# Shaping a nanobody against phenol hydroxylase

The surface that this nanobody covers on phenol hydroxylase, from Pseudomonadota, centres on strands that carry both hydrophobic and acidic side chains. Loops and one face of a helix lie alongside them.

Target sequence: MTAGDAGKPSFDPRQCFVRVTQVRADGFIEFEFAVGDPLLSVDLILPAAAYREFCATNGAVQIPSVSR

Starting nanobody: QVQLQESGGGLVQAGGSLRLSCTYSGQTSSILAMGWFRQAPGKERETVATIRMGGGRTQYADAVKGRFTISRDNAKDTVYLEMNSLKPEDTAVYYCASLDLGLLFRRELNWGQGTQVTVSS

The predicted pose of the binder on its target:
Amino acid sequence: MTAGDAGKPSFDPRQCFVRVTQVRADGFIEFEFAVGDPLLSVDLILPAAAYREFCATNGAVQIPSVSR
Amino acid sequence: QVQLQESGGGLVQAGGSLRLSCTYSGQTSSILAMGWFRQAPGKERETVATIRMGGGRTQYADAVKGRFTISRDNAKDTVYLEMNSLKPEDTAVYYCASLDLGLLFRRELNWGQGTQVTVSS
């Protein structure tokens, strides 16, 4: 997979993605986590410090929120 | 662990319909999402449709929108892929897979064995 050929979907479990959906006042981050393809996602909630560690450990690509 | 068993593949003419089934068992309460994937010879595996187990949100690849429907029957522990208006381009081995909590941090899925779908003109 090359960075310049984004028009053809493929599933690659070595890639993962996050999209923050809510930064809560109590310090928790709500986000979508996708494995292999943005179409395969789940909703997760972590404290902010754990969220940062999660993203760093997984090398997750951050996807911007909708309407931003 | 989660076990997946696929069925429903076969040979069908273009314009026809086919329904795939994927029965899941084992630690099924840990399943967060399931999906259908396909791989044609010489091509990379691609996502076809996914469904979240909580809330039932579905998503589809552009190539199948309006033609394929993913659904779940909780009473039968089964996820379906209803395929309509089939095209020769849909010919592939179709795989069911689950993303469960225990594998999420390893970025691994539980895969079924695959079922062949062949669409002839």
């Amino acid at each position: 997979m090359t960075a310049g050929d984004a028009g053809k979907p493929s599933f690659d479990p070595r890639q993962c993605f996050v999209r923050v959906t809510q930064v809560r006042a109590d310090g928790f981050i709500e986000f979508e986590f996708a494995v292999g393809d943005p179409l395969l996602s789940v909703d997760l909630i972590l404290p902010a410090a754990a969220y940062r560690e999660f993203c760093a450990t997984n090398g997750a690509v951050q996807i911007p929120s909708v309407s931003r | 662990q989660v076990q997946l068993q696929e069925s429903g593949g076969g040979l069908v003419q273009a314009g026809g319909s086919l329904r795939l089934s994927c029965t899941y068992s084992g630690q099924t309460s840990s399943i967060l999402a399931m999906g259908w994937f396909r791989q044609a010879p010489g091509k990379e595996r691609e996502t076809v449709a996914t469904i979240r187990m909580g809330g039932g949100r579905t998503q589809y690849a552009d190539a199948v929108k309006g033609r394929f429907t993913i659904s779940r029957d909780n009473a039968k522990d089964t996820v379906y892929l209803e395929m309509n208006s089939l095209k020769p381009e849909d010919t592939a081995v179709y795989y069911c897979a689950s993303l469960d909590l225990g594998l999420l941090f390893r970025r691994e899925l539980n895969w079924g064995q695959g079922t062949q779908v062949t669409v002839s003109s």

Every structure and binding effect described here is computed, and however reasonable it looks, it has not been measured. Residues are numbered sequentially along each chain, with no antibody numbering scheme.

At the start, the nanobody's framework meets target Phe11. Of its binding loops, CDR1 touches target Val42, CDR2 makes polar contacts around target Ser41, and CDR3 reaches across the strands to the helix. Each round alters the baseline, meaning the best design so far.

## L109H

Can histidine stand in for this CDR3 leucine? L109H ranks lower than the starting design and is dropped. Leucine lies against target Phe11 and Leu40, a greasy patch that may suit a polar ring poorly. The variant has no reliable pose, so its contacts are unknown.

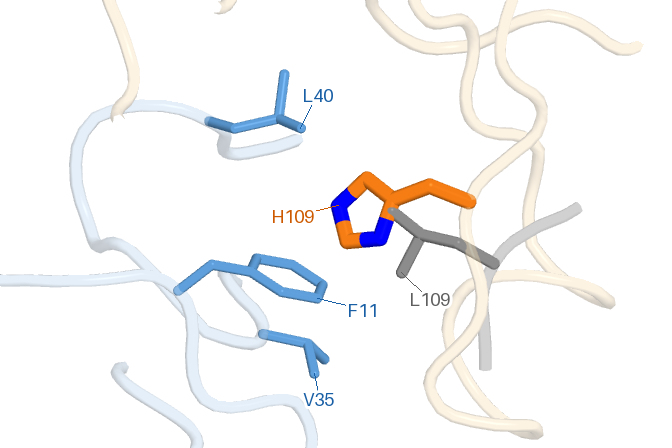
L109H near target Phe11, Val35 and Leu40, with the old side chain in gray, the new one in orange and target residues in blue. Dashes in these pictures mark polar contacts in a single prediction; the text counts only contacts that most of the models share.

## L32M

What does a methionine do in CDR1? L32M is predicted to be harmless but no real gain, so the baseline stays. Leucine and methionine both rest on target Val42, and their similar size and hydrophobicity probably let them do the same job.

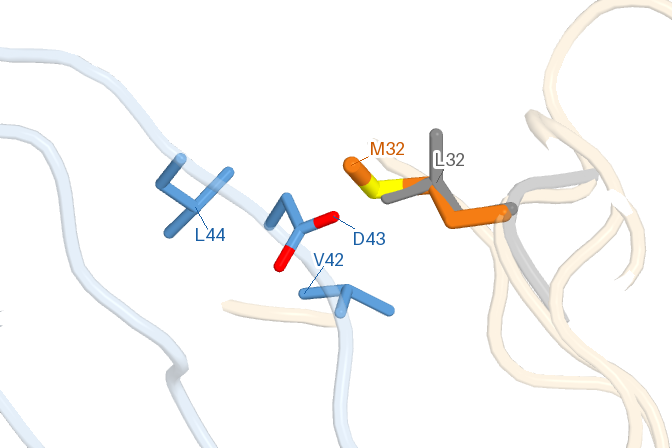
L32M beside target Val42, Asp43 and Leu44.

## R52H

How does histidine fare in place of this CDR2 arginine? R52H scores below the baseline. Arginine forms salt bridges with target Glu32 and Asp43 and hydrogen bonds with the backbone and side chain of target Ser41. Histidine, shorter and mostly uncharged, is unlikely to reproduce that network, though there is no dependable model of the variant to check.

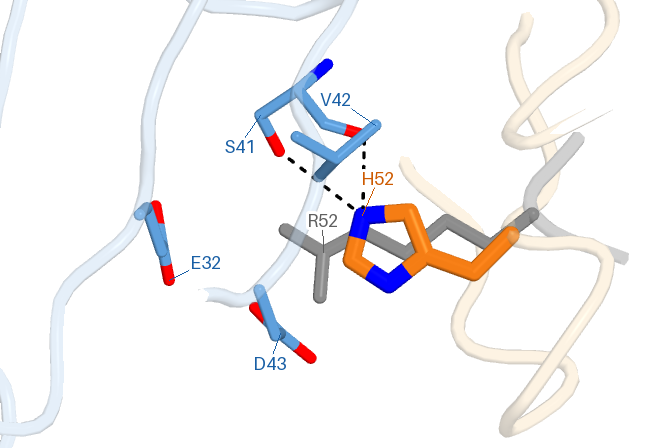
R52H with target Glu32, Ser41, Val42 and Asp43.

## T50M

What if a nearby CDR2 threonine becomes methionine? T50M is predicted to be very harmful. Threonine hydrogen bonds to the backbone of target Leu39 while nestling against that residue and Leu40. The variant cannot be placed with confidence; losing the hydroxyl and adding length are both plausible causes.

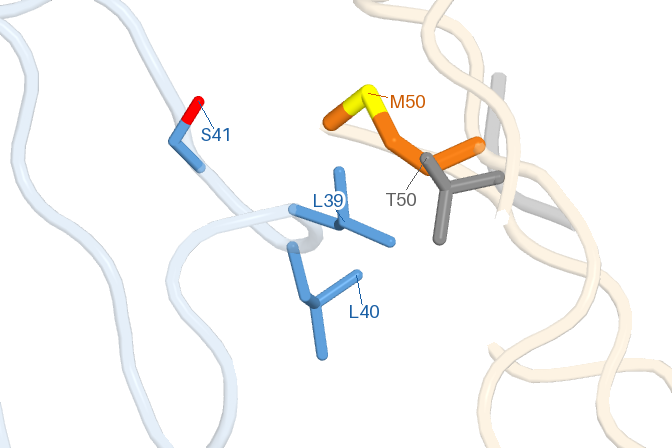
T50M near target Leu39, Leu40 and Ser41.

## R52N

Does a neutral amide suit binder position 52? R52N is inferior by the score, so arginine remains. Asparagine hydrogen bonds to target Asp43 and the Ser41 backbone but cannot form salt bridges. Binder Arg57 picks up contacts with those same residues, apparently without making up the loss, and binder Leu99 leaves target Leu40.

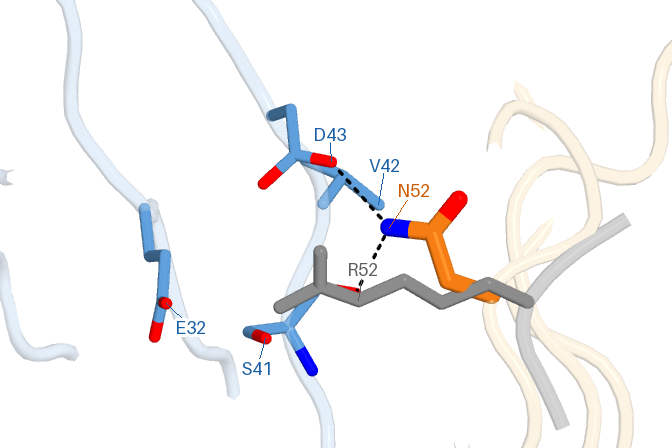
R52N with target Glu32, Ser41, Val42 and Asp43.

## L32S

What happens when the CDR1 leucine shrinks to serine? L32S ranks higher and becomes the baseline. Serine only grazes target Val42, so its own contact does not explain the gain.

The benefit may come from shifts elsewhere: binder Arg52 packs against target Ser41, binder Gln59 hydrogen bonds to that serine, and binder Leu101 reaches target Phe33. Meanwhile, binder Leu104 and Leu109 lose target Phe33 and Leu40, respectively.

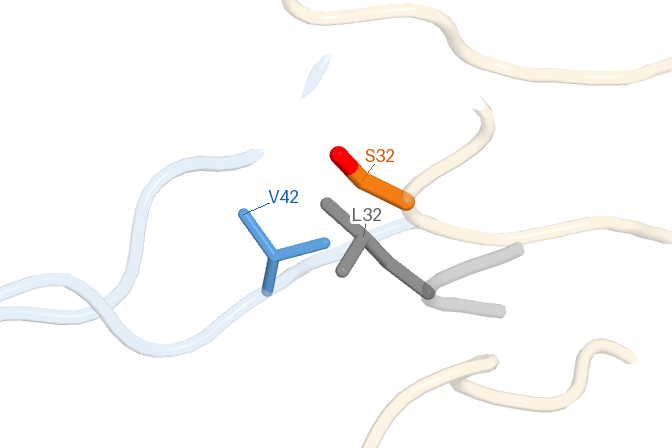
L32S beside target Val42.

## R107G

Can CDR3 do without this arginine side chain? R107G is predicted to be harmful and is set aside. Arginine lies across target Cys16, Phe33 and Val35 and hydrogen bonds to the target backbone at Arg14. Glycine offers only a backbone hydrogen bond to target Asn58. The lost packing seems to outweigh gains elsewhere, such as binder Leu101 meeting target Phe54.

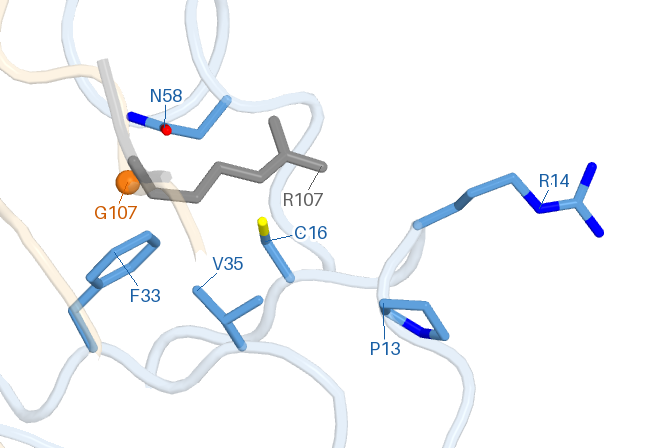
R107G among target Arg14, Cys16, Phe33, Val35 and Asn58.

## A33D

How does an acid sit in CDR1? A33D ranks about level with the baseline and is not adopted. Alanine only brushes target Leu40, Ser41 and Val42, whereas aspartate settles against Leu40. Other changes may cancel out: the binder gains contacts with target Ser10 and Thr57 and loses some with target Ser41.

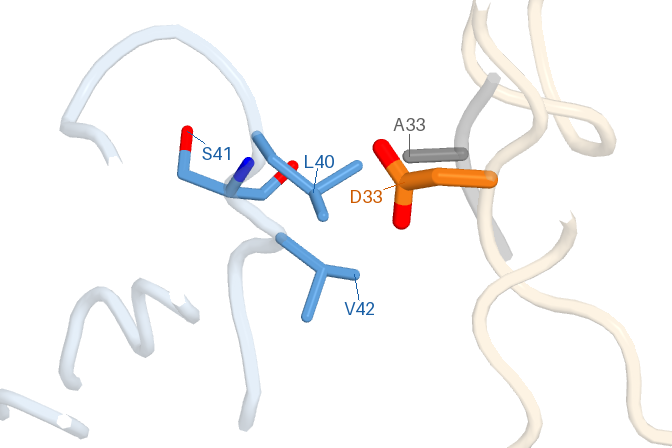
A33D near target Leu40, Ser41 and Val42.

## L109N

What about asparagine at position 109 of CDR3? L109N scores far below the baseline, in which leucine now contacts target Phe11 and Pro13. As with histidine, no trustworthy pose emerges. Together, these polar replacements suggest that the site needs a hydrophobic side chain.

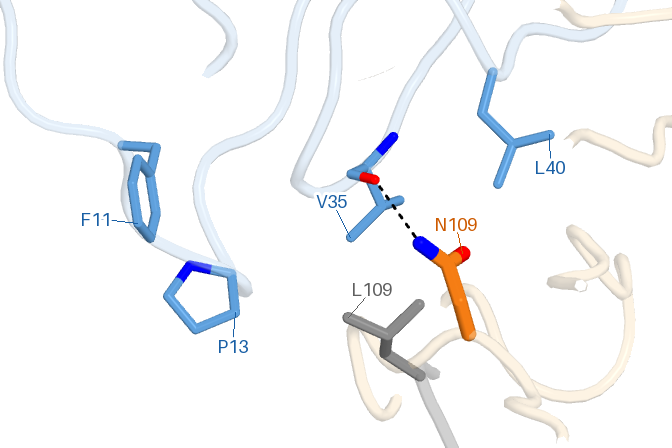
L109N with target Phe11, Pro13, Val35 and Leu40.

## R107Q

Can glutamine do the work of Arg107 in CDR3? R107Q is predicted to be harmless, though with no clear gain the baseline keeps arginine. Glutamine gives up target Cys16 and the Arg14 backbone but still covers target Phe33 and Val35, and binder Glu44 gains a hydrogen bond to target Ser10. Set beside glycine, this suggests that packing matters more here than charge.

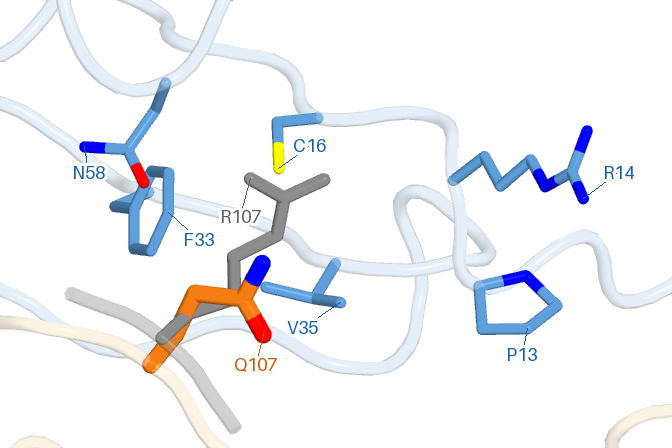
R107Q among target Arg14, Cys16, Phe33, Val35 and Asn58.

## L99V

Does it matter if a CDR3 leucine becomes valine, one carbon smaller? L99V ranks far lower, and leucine stays. Leucine spans target Val35 and Leu40, while valine reaches only Leu40. Both side chains are hydrophobic, so reach and shape are the likely difference.

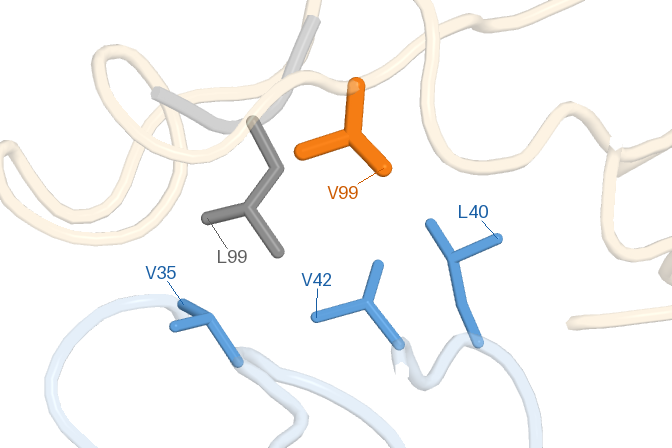
L99V near target Val35, Leu40 and Val42.

## L101I

What follows from swapping another CDR3 leucine for its isomer? L101I is superior by the score and is carried forward. Leucine touches target Phe33 and Leu44, and isoleucine keeps only Phe33. Binder Glu44 gains a hydrogen bond to target Ser10 and binder Arg106 meets target Thr57, while binder Arg57 loses its salt bridge to target Glu32. Branching closer to the backbone may reseat the loop, but the contacts give no clear explanation.

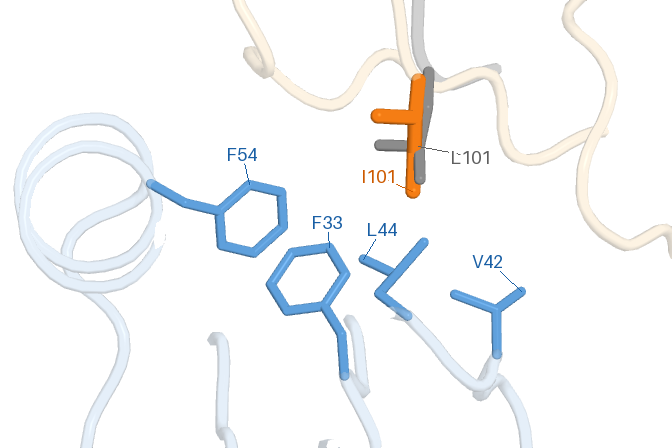
L101I with target Phe33, Val42, Leu44 and Phe54.

## F105G

What if CDR3 sheds its phenylalanine side chain? F105G scores below the new baseline. The ring rests on target Leu46 and Phe54. Glycine preserves the backbone hydrogen bond to target Asn58 but leaves that hydrophobic surface uncovered, and it may also loosen the loop.

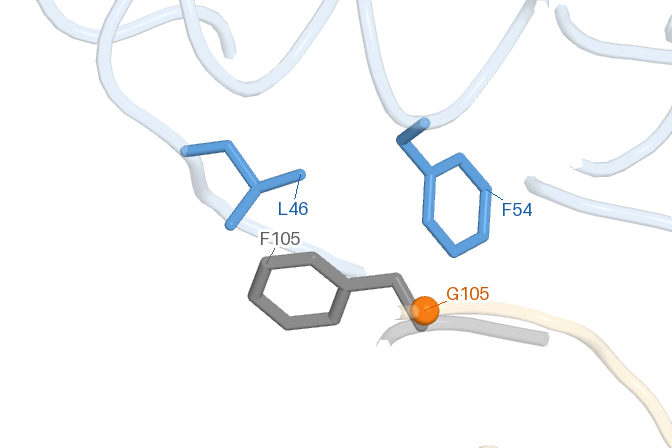
F105G beside target Leu46 and Phe54.

## F105S

And serine at the same position? F105S also ranks lower, so phenylalanine is kept. Serine touches target Phe54 and Thr57 but misses Leu46. Binder residues 105 and 107 lose their backbone hydrogen bonds to target Asn58, and binder Arg106 parts from target Thr57. A large nonpolar group probably helps seat CDR3 on the helix.

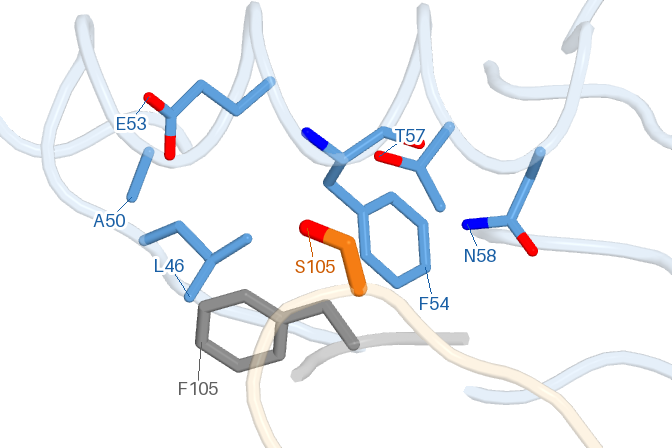
F105S with target Leu46, Phe54, Thr57 and Asn58.

## Q59W

How does CDR2 take a large aromatic ring? Q59W is far inferior by the score and is discarded. Glutamine hydrogen bonds to target Ser41 and the Leu39 backbone, whereas tryptophan retains only the packing against Leu39. CDR3 contacts shift too, with binder Arg107 losing target Val35. Bulk appears to be a poor substitute for these hydrogen bonds.

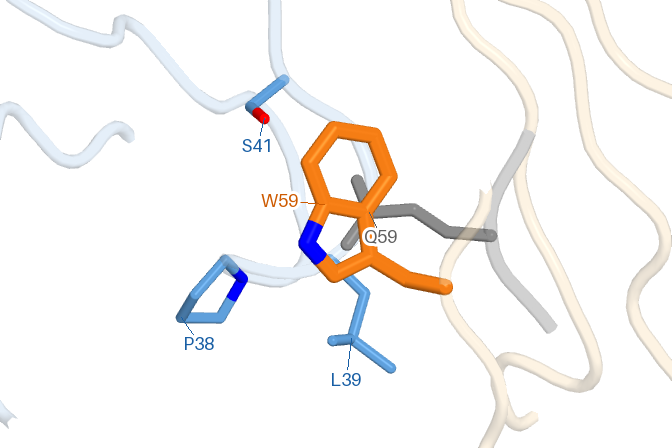
Q59W near target Pro38, Leu39 and Ser41.

## S32L

What happens if leucine returns to position 32 in CDR1? S32L is predicted to be helpful and joins the baseline. Leucine restores the packing on target Val42, which serine hardly reaches, and binder Phe105 gains target Ala50 and Glu53. Serine outranks leucine when binder residue 101 is leucine, but the order reverses with isoleucine there. The preference may therefore depend on context, or partly reflect variation between predictions.

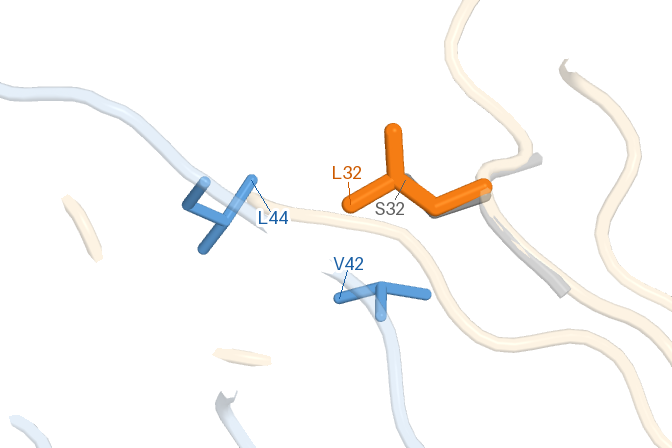
S32L beside target Val42 and Leu44.

## A33F

Can the neighbouring CDR1 alanine grow into phenylalanine? A33F scores far below the baseline, and alanine stays. Alanine makes only glancing contact with target Leu40 and Val42. Since aspartate is tolerated in an earlier round, the ring may simply be too large, although the variant's pose is too uncertain to show a clash.

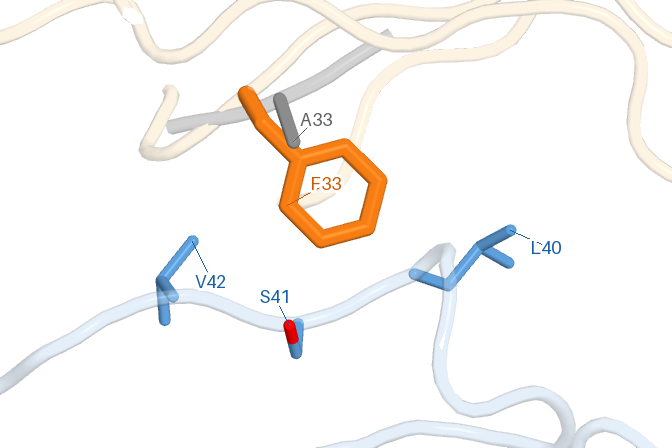
A33F near target Leu40, Ser41 and Val42.

## The final design and what the target favors

The best design overall is: QVQLQESGGGLVQAGGSLRLSCTYSGQTSSILAMGWFRQAPGKERETVATIRMGGGRTQYADAVKGRFTISRDNAKDTVYLEMNSLKPEDTAVYYCASLDIGLLFRRELNWGQGTQVTVSS

L32S, L101I and S32L are carried forward in turn. The replacements at position 32 cancel, so the final design differs from the start only by L101I. It nevertheless ranks far higher, and its interface is predicted with confidence.

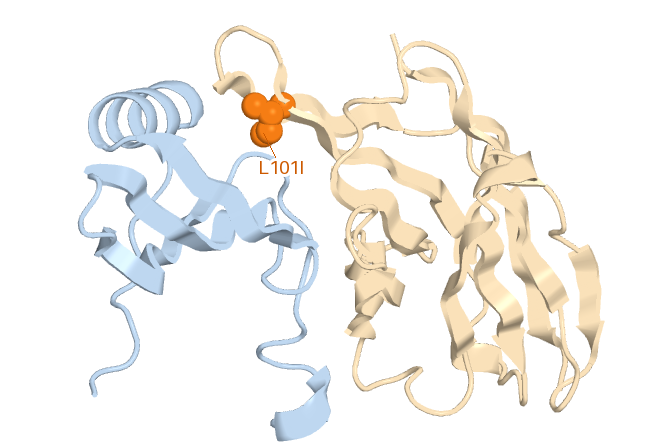
The final complex, with the target in pale blue, the binder in pale orange and the L101I side chain as orange spheres.

In CDR3, the predictions favor hydrophobic side chains of the proper shape. Binder Leu99 spans target Val35 and Leu40, binder Ile101 meets target Phe33 and Phe54, and binder Phe105 covers the helix. Binder Leu109 joins framework Phe37 and Trp111 around target Phe11. Binder position 107 appears to need enough length to cover target Phe33 and Val35, which either arginine or glutamine supplies.

In CDR2, they favor polar partners: Thr50 and Gln59 to hydrogen bond with the backbone of target Leu39, and a long, positive Arg52 for target Glu32 and Asp43. In CDR1, they favor Leu32 on target Val42 once binder Ile101 is present.

The predictions argue against polar residues at binder position 109, shorter side chains at 52, 99 and 105, glycine at 107, and large hydrophobic replacements at 33, 50 and 59.